# Tuning a minibinder against an archaeal exosome subunit

The target was an exosome subunit from Euryarchaeota, possibly a single domain of the full protein. The site comprised an exposed strand, the loop leading into it and nearby helical residues. The binder was a 79-residue minibinder.

Target sequence: MFHSVELRAYCHATEEETRVEGAMRCLSPWGVLQMKRSEGHYGNPIVLITCHLEDSGEIAKFWRRLKEAGAIPEIVETLQERVDDEGVLHLRFDKQKAFAGSIDLARVDDVVAVQAKVAAYPAKKSNAVKVALRYLQEV

Starting binder: SKFKAVKKLLKAIDKLSSNGGEPNYVLTIRDSKGNTILKAYYPPDIESEEELKEITEDVLEKAQKKYGEDVSVEIEKIN

Here is the predicted structure of the unmutated complex.
């Protein structure tokens, strides 16, 4: 079980916002996209696009979409290293491939980042890994 | 997380109820420069122009409180 799933991607000055939106929607077609605008080192515009899922049905659809894309086995095999000490599961998906309709764990730094808060009590890595493993094996 | 402010806007948008299909509508909130602040993808069941107008006005009022008076709200059918 997960308390929440948050997707995050940056839109750099050289990119179209609608392409980054498309990448986000490839992973999660429902929900709300928020845009936070800021500037980089030289005043160049940067947009952080986020999608936050707290509804259990939306969260389940997110993981089912990853299962259908064949991503779950690699996540499970590497789960220990993807869960942090606070019980958050971190995933990184290839942003450009997501825009093209392909859900692939990243081999590059240009990503849609995912943070999934595991419902572990207490919220520590060992409990979070057990809870997440059981959930992902049953997707 | 920063989900609390988004949930207030989603509550206004929930009047755009759905039957779980593909998104039929996109709601877009923009700042005074035309930059997108927020997009929500809902398959709403809207039966009248009066209902659509009421929802848009309610969302606009809430968006103005959150983001400032100079924001705009648009709802567009995408299916």
């Amino acid at each position: 079980m997960f308390h929440s799933v948050e997707l995050r991607a940056y839109c750099h000055a050289t990119e179209e916002e609608t392409r980054v939106e498309g990448a986000m929607r490839c992973l999660s077609p429902w929900g709300v996209l928020q845009m936070k605008r800021s500037e980089g080192h030289y005043g160049n515009p940067i947009v952080l696009i986020t999608c936050h899922l707290e509804d259990s049905g939306e969260i389940a659809k997110f993981w089912r979409r990853l299962k259908e894309a064949g991503a779950i086995p690699e996540i499970v095999e590497t789960l220990q290293e993807r869960v942090d000490d606070e019980g958050v599961l971190h995933l990184r998906f290839d942003k450009q491939k997501a825009f093209a309709g392909s859900i692939d764990l990243a081999r590059v730094d240009d990503v849609v980042a995912v943070q999934a808060k595991v419902a572990a009590y207490p919220a520590k890595k060992s409990n979070a890994v057990k809870v997440a493993l059981r959930y992902l094996q049953e997707v | 997380s920063k989900f609390k402010a988004v949930k207030k806007l989603l509550k206004a948008i929930d009047k755009l109820s759905s039957n779980g299909g593909e998104p039929n509508y996109v709601l877009t909130i923009r700042d005074s420069k035309g930059n997108t602040i927020l997009k929500a993808y809902y398959p709403p069941d809207i039966e009248s122009e009066e209902e659509l107008k009421e929802i848009t006005e309610d969302v606009l009022e809430k968006a103005q409180k959150k983001y400032g008076e100079d924001v705009s709200v648009e709802i567009e059918k995408i299916n």

All structures and outcomes here were predicted by computer, and real binding may differ.

In the starting model, the binder's second strand paired with the target's strand through backbone hydrogen bonds, from binder I37, K39 and Y41 to target M35, L33 and G31, respectively. All mutations were in the binder. Each mutant was built on and compared with the reference, meaning the best design up to that point.

## 1. L38K+Y41W

L38K+Y41W probably made a far worse binder. Binder L38 had rested against target V32 and Q34, and Y41 against target R25 and L33, but the mutant could not be placed reliably. A charge beside a valine or an oversized ring could each have been responsible. The starting design remained the reference.

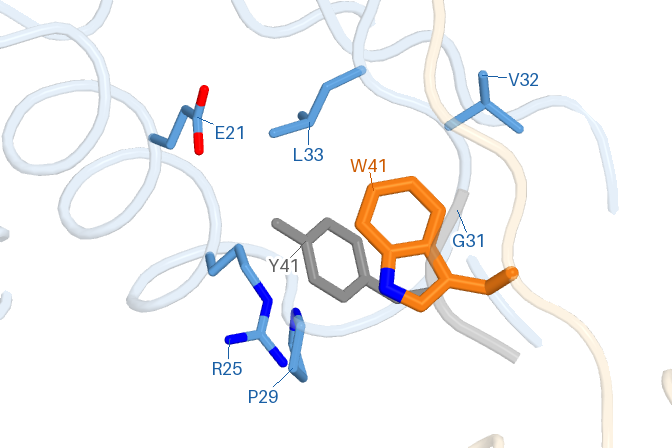
Y41W laid onto the earlier pose near target R25 and L33, with the old side chain gray, the new one orange and target residues blue. Here and below, any dashes link polar atoms that lie close in one sampled model; the text counts only contacts that most of the models share.

## 2. G21A+I37N

G21A+I37N weakened predicted binding. Binder G21 had only grazed target W30, while I37 had paired with the backbone of target M35. No dependable pose emerged, and the pair was dropped. Asparagine favors strands less than isoleucine does, which may have disturbed the pairing, though the lost glycine could also have mattered.

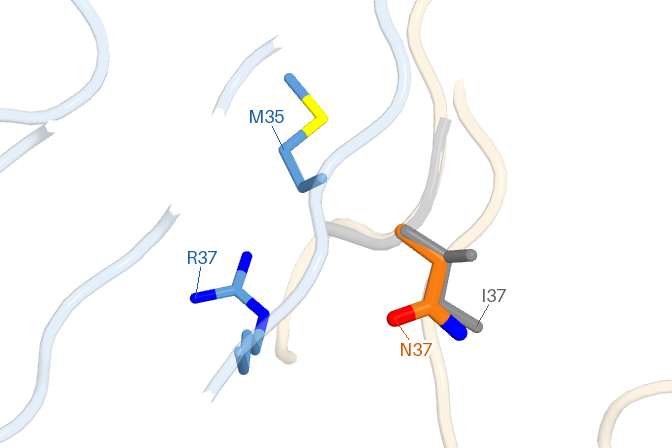
I37N beside target M35 and R37.

## 3. F3A

With F3A, the modelled association seemed to hold. Neither side chain at this position in the binder's first helix made a lasting target contact, so the ring appeared dispensable. Binder I13 newly touched target V32, without evident benefit, and the reference stayed.

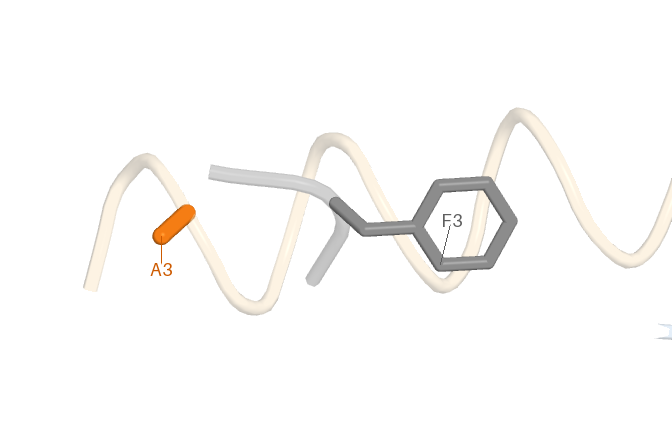
F3A, with the old binder laid onto the new pose and no target residue close enough to draw.

## 4. G21D+E22L

Predicted binding after G21D+E22L moved neither up nor down. Both binder loop positions brushed target W30 before and after, so even a leucine found no real purchase on the tryptophan. The pair was not kept.

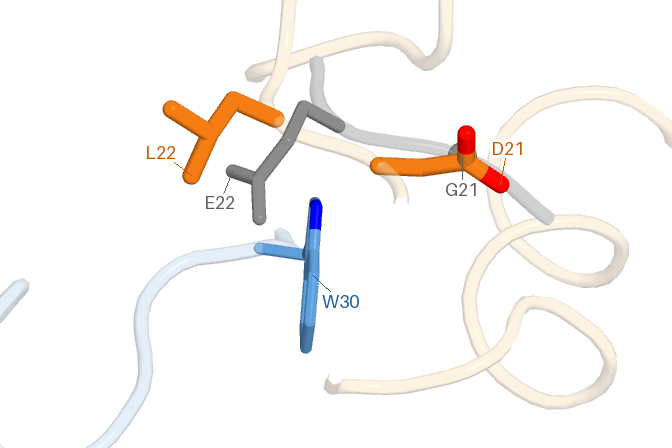
G21D and E22L near target W30.

## 5. F3E+N35E

With F3E+N35E in place, the binder was expected to bind about as well as the reference. Binder E35 retained the asparagine's contact with target R37 and added a salt bridge to it. Binder P23 also reached target P29, while position 3 stayed clear. Exposed salt bridges often barely repay the cost of displacing water, which may explain the tie. The reference was unchanged.

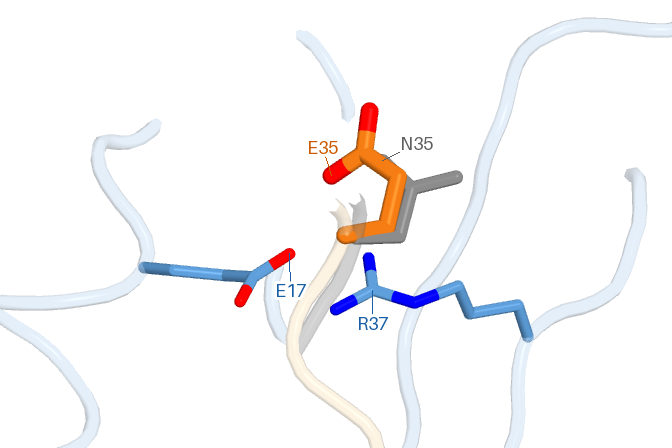
N35E with target E17 and R37.

## 6. F3K+K39M

F3K+K39M was predicted to be a far poorer binder and was discarded. Binder K39 had lain against target E21 and formed a salt bridge with it; the mutant had no trustworthy pose. Since position 3 had tolerated alanine and glutamate, the lost charge at 39 was the likelier cause.

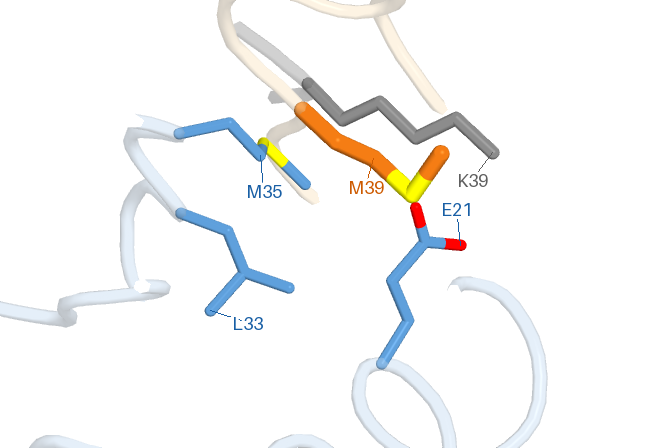
K39M with target E21, L33 and M35.

## 7. F3V+T36S

F3V+T36S improved predicted binding and became the reference. Binder S36 preserved the hydrogen bond between its backbone and target R37 but gave up the threonine's contact with target M35, which binder K39 now touched. V3 made no steady contact. Removing a methyl group may have let the strands settle together, but neither mutation was tested alone.

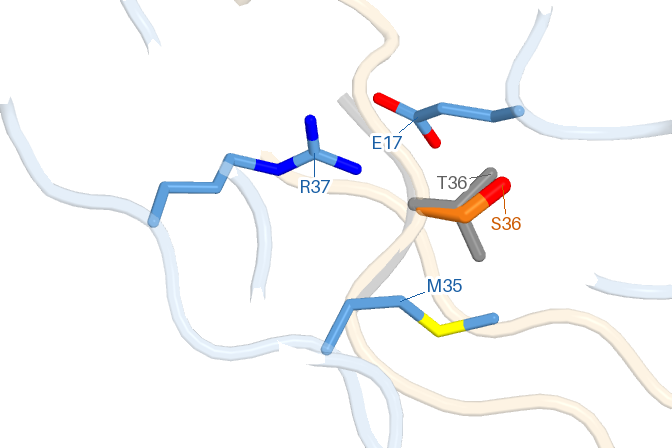
T36S with target E17, M35 and R37.

## 8. P23G+K39R

With P23G+K39R, the computed association deteriorated, so the reference stood. Binder G23 lost the proline's contact with target W30. R39 kept the salt bridge to target E21 but no longer packed against it. Binder Y41 also lost its backbone bond to target G31, although A40 gained contact with target V32. A looser loop or a poorer fit of arginine could have been the cause.

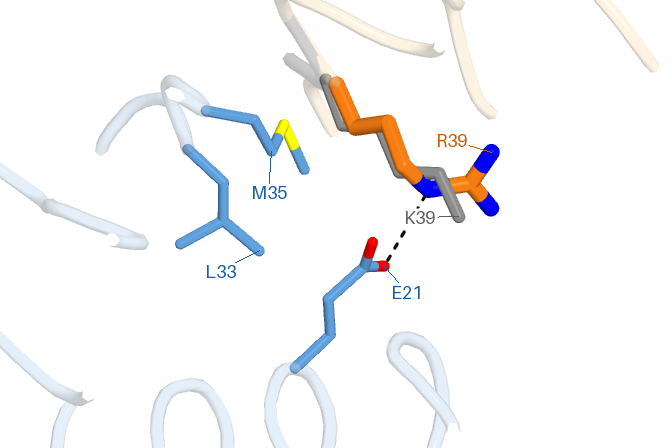
K39R with target E21, L33 and M35.

## 9. L38H

Predicted binding after L38H fell steeply, and the mutation was rejected. The leucine's contacts with target V32 and Q34 gave way to an uncertain pose. This single mutation suggested that a flat, polar ring could not replace a branched hydrocarbon on that patch.

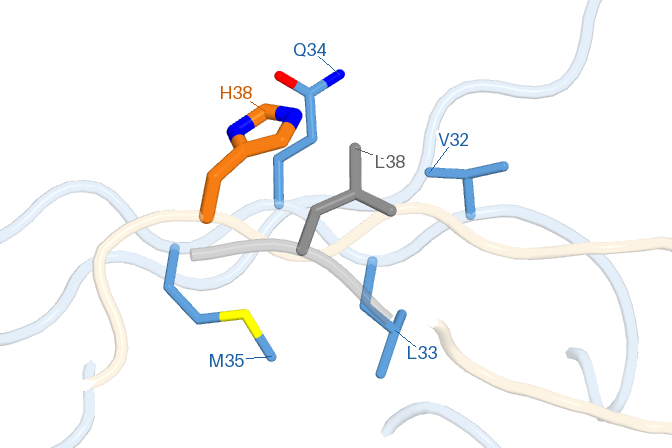
L38H laid onto the earlier pose beside target V32 and Q34.

## 10. E22A+K39L

With E22A+K39L in place, predicted binding was much worse, and the reference stayed. The mutant had no reliable placement. Binder E22 had merely skimmed target W30, whereas K39 had supplied the salt bridge to target E21. Like methionine, leucine offered hydrocarbon without charge, making it the stronger suspect.

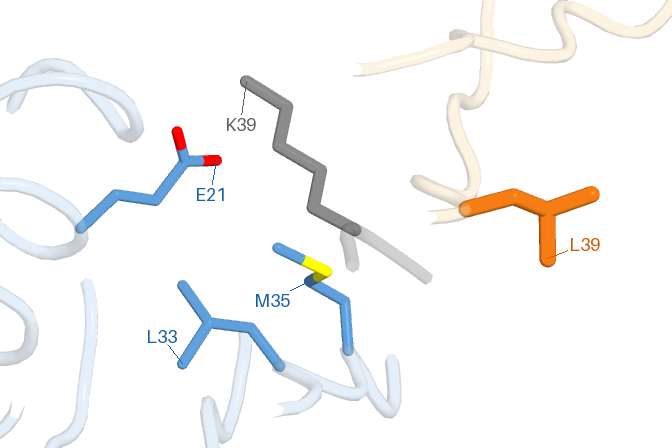
K39L laid onto the earlier pose near target E21, L33 and M35.

## 11. Y25Q

Y25Q probably made a better binder, and it joined F3V+T36S in the reference. Neither tyrosine nor glutamine at this position in the binder's first strand touched the target consistently. The contacts did not explain the gain, which may have arisen within the binder's own fold.

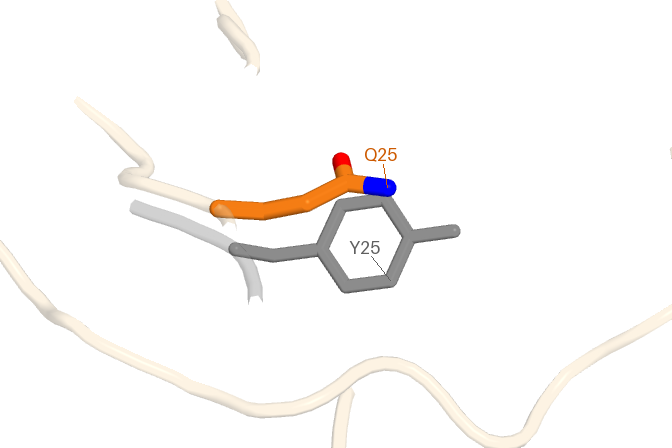
Y25Q, with no target residue close enough to draw.

## 12. K39Q

K39Q greatly weakened predicted binding and was not kept. Binder Q39 still paired with the backbone of target L33 and touched target M35, but both the packing and the salt bridge with target E21 vanished. Binder Y41 also lost contact with target L33. As a lone mutation, this was the clearest sign that position 39 needed a positive side chain reaching the glutamate.

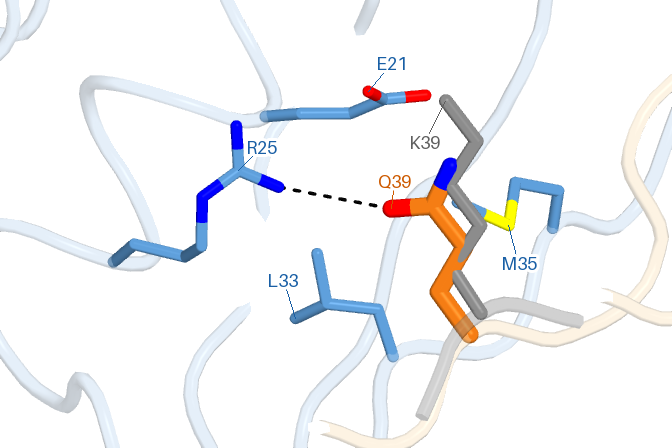
K39Q with target E21, R25, L33 and M35.

## 13. I37T+Y41F

With I37T+Y41F, the modelled association deteriorated sharply, and the reference was retained. The binder shifted: T37 touched and hydrogen-bonded to target Q34, while S36 took over the backbone pairing with target M35. F41 only grazed target W30, leaving the tyrosine's partners, target R25 and L33.

Binder L38 lost target V32, and the contacts of binder N35 and S36 with target R37 were rearranged or lost. A new salt bridge from binder E22 to target R65 apparently could not compensate for the slipped strand.

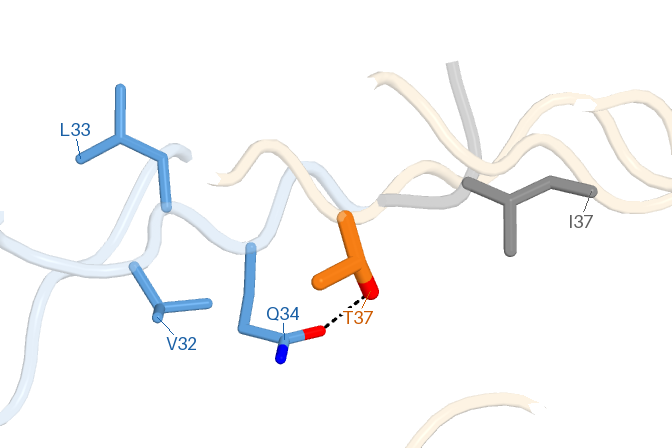
I37T near target V32, L33 and Q34, with the old binder laid onto the new pose.

## 14. Y41L+P43L

Predicted binding after Y41L+P43L moved far downward, and the pair was dropped. Binder L41 still met target R25 but not L33. Position 43, which had touched target W30 in the starting design, had no steady contact in this reference or the mutant. Leucine may have been too small to span the tyrosine's surface, though losing the proline could have contributed.

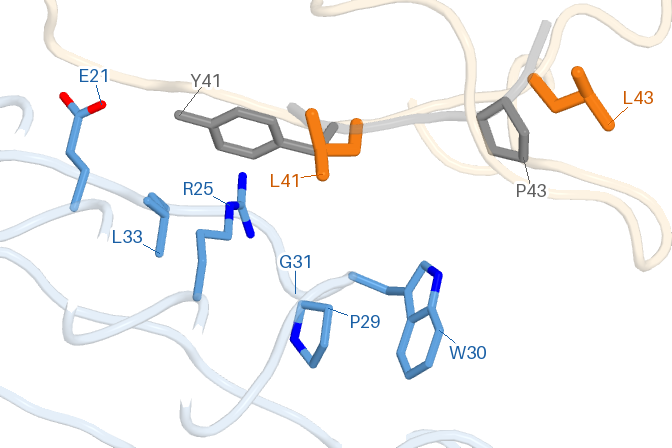
Y41L and P43L with target R25, W30 and L33.

## 15. V6T+I37L

With V6T+I37L in place, the binder was expected to bind better, and both mutations entered the reference. Binder position 6 brushed target Q34 before and after, and L37 kept the backbone bond to target M35. With these contacts unchanged, the source of the gain was unclear.

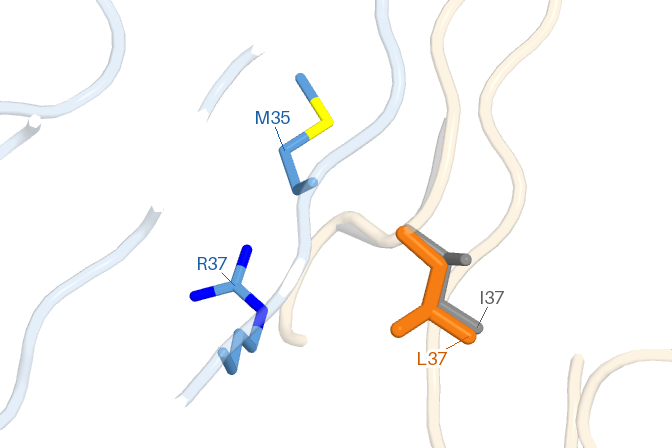
I37L beside target M35 and R37.

## 16. E22H+Y41F

E22H+Y41F was predicted to be a much worse binder and was set aside. Binder H22 lost the glutamate's faint contact with target W30. F41 kept target R25 and L33, and added contact with target W30 and a backbone bond to G31. Binder P44 reached target W30, and binder K66 and Y67 hydrogen-bonded to target Q34.

These richer contacts did not explain the loss. Both Y41F mutants had fared badly, hinting that the tyrosine hydroxyl mattered, but each carried a second mutation.

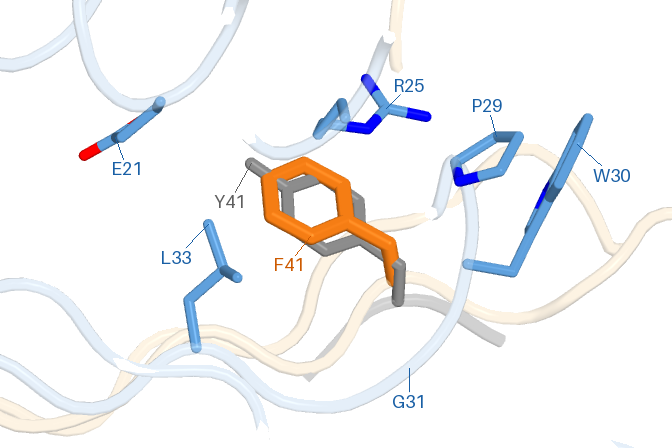
Y41F with target R25, W30, G31 and L33.

## 17. T6I+L38A

T6I+L38A severely weakened predicted binding, leaving the reference in place. Binder I6 lost the threonine's slight contact with target Q34. A38 no longer reached target V32 and only skimmed target L33, Q34 and M35. Together with L38H, this suggested that position 38 needed nonpolar bulk.

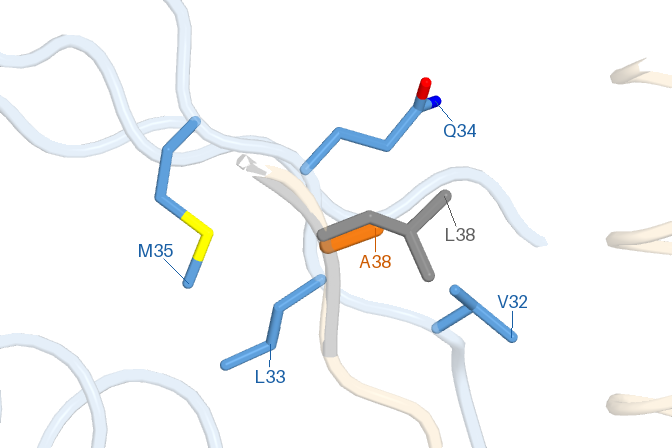
L38A with target V32, L33, Q34 and M35.

## 18. G21Y+Y41G

With G21Y+Y41G, the computed association became far weaker, and the mutant was rejected. Binder Y21 made only glancing contact with target W30 and K61. G41 hardly reached target R25 and lost L33. Removing the ring probably uncovered that surface, and glycine may also have loosened the strand.

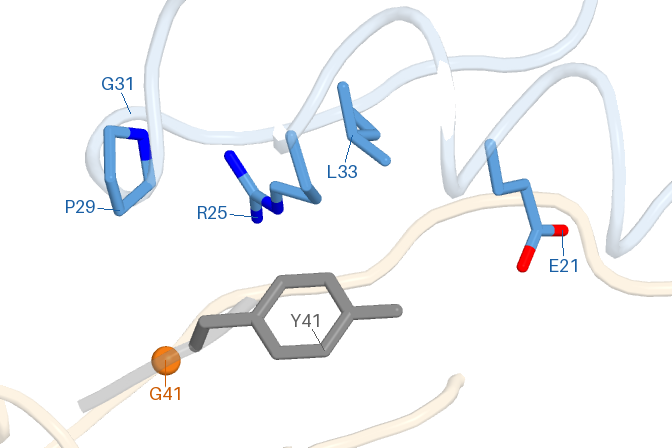
Y41G with target R25, G31 and L33.

## 19. L10F+L37K

Predicted binding after L10F+L37K stayed about level, so the reference was kept. Binder F10 retained the leucine's contact with target V32 and added Q34, without a net gain. K37 preserved the backbone bond to target M35, consistent with this position acting mainly through its main chain.

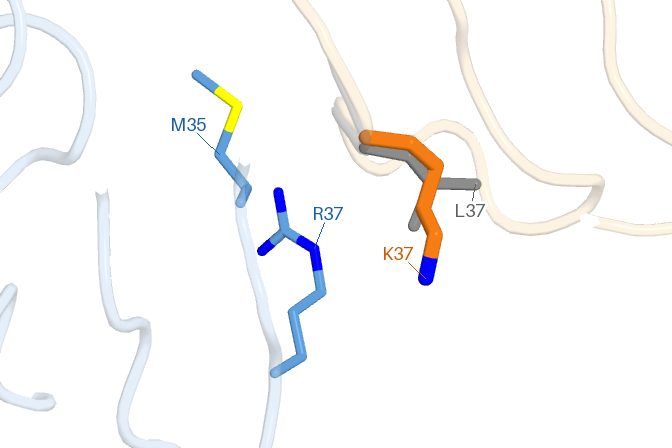
L37K beside target M35 and R37.

## What the predictions favored

The best design was mutant 15, carrying F3V+V6T+Y25Q+T36S+I37L. It had a confidently modelled interface and was predicted to bind far better than the starting design.

Final binder: SKVKATKKLLKAIDKLSSNGGEPNQVLTIRDSKGNSLLKAYYPPDIESEEELKEITEDVLEKAQKKYGEDVSVEIEKIN

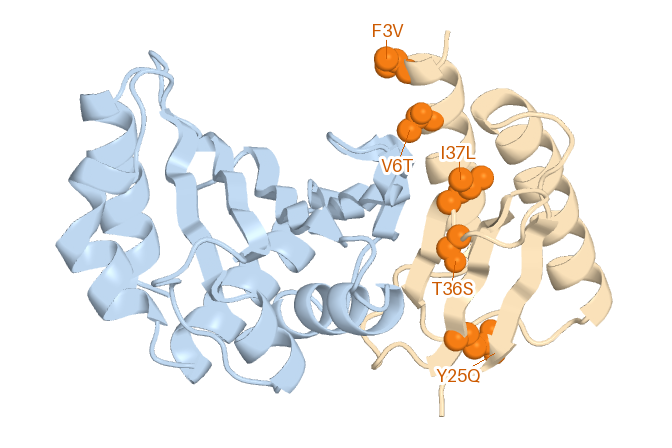
The final complex, with the target pale blue, the binder pale orange and side chains that differ from the start as orange spheres.

The predictions favored a binder strand held in register, with the backbones of positions 37 and 39 paired to target M35 and L33. Three binder side chains appeared to carry the interface: leucine at 38 against target V32 and Q34, lysine at 39 against target E21 and M35, and tyrosine at 41 across target R25 and L33. Every mutant that replaced one of them fared worse, although only L38H and K39Q were tested alone.

Around this core, binder L10 and A40 covered target V32, P23 rested on target W30, and N35 and S36 met target R37, with S36 also touching target M35 in the final model. Position 37 accommodated isoleucine, leucine or lysine, whereas mutants with the shorter polar asparagine or threonine did poorly.

The changes to avoid were a polar or small residue at 38, an uncharged one at 39, and loss of the tyrosine at 41. Extra contacts alone were a poor guide. The predicted gains came from mutations beside or away from the core that left those three side chains intact.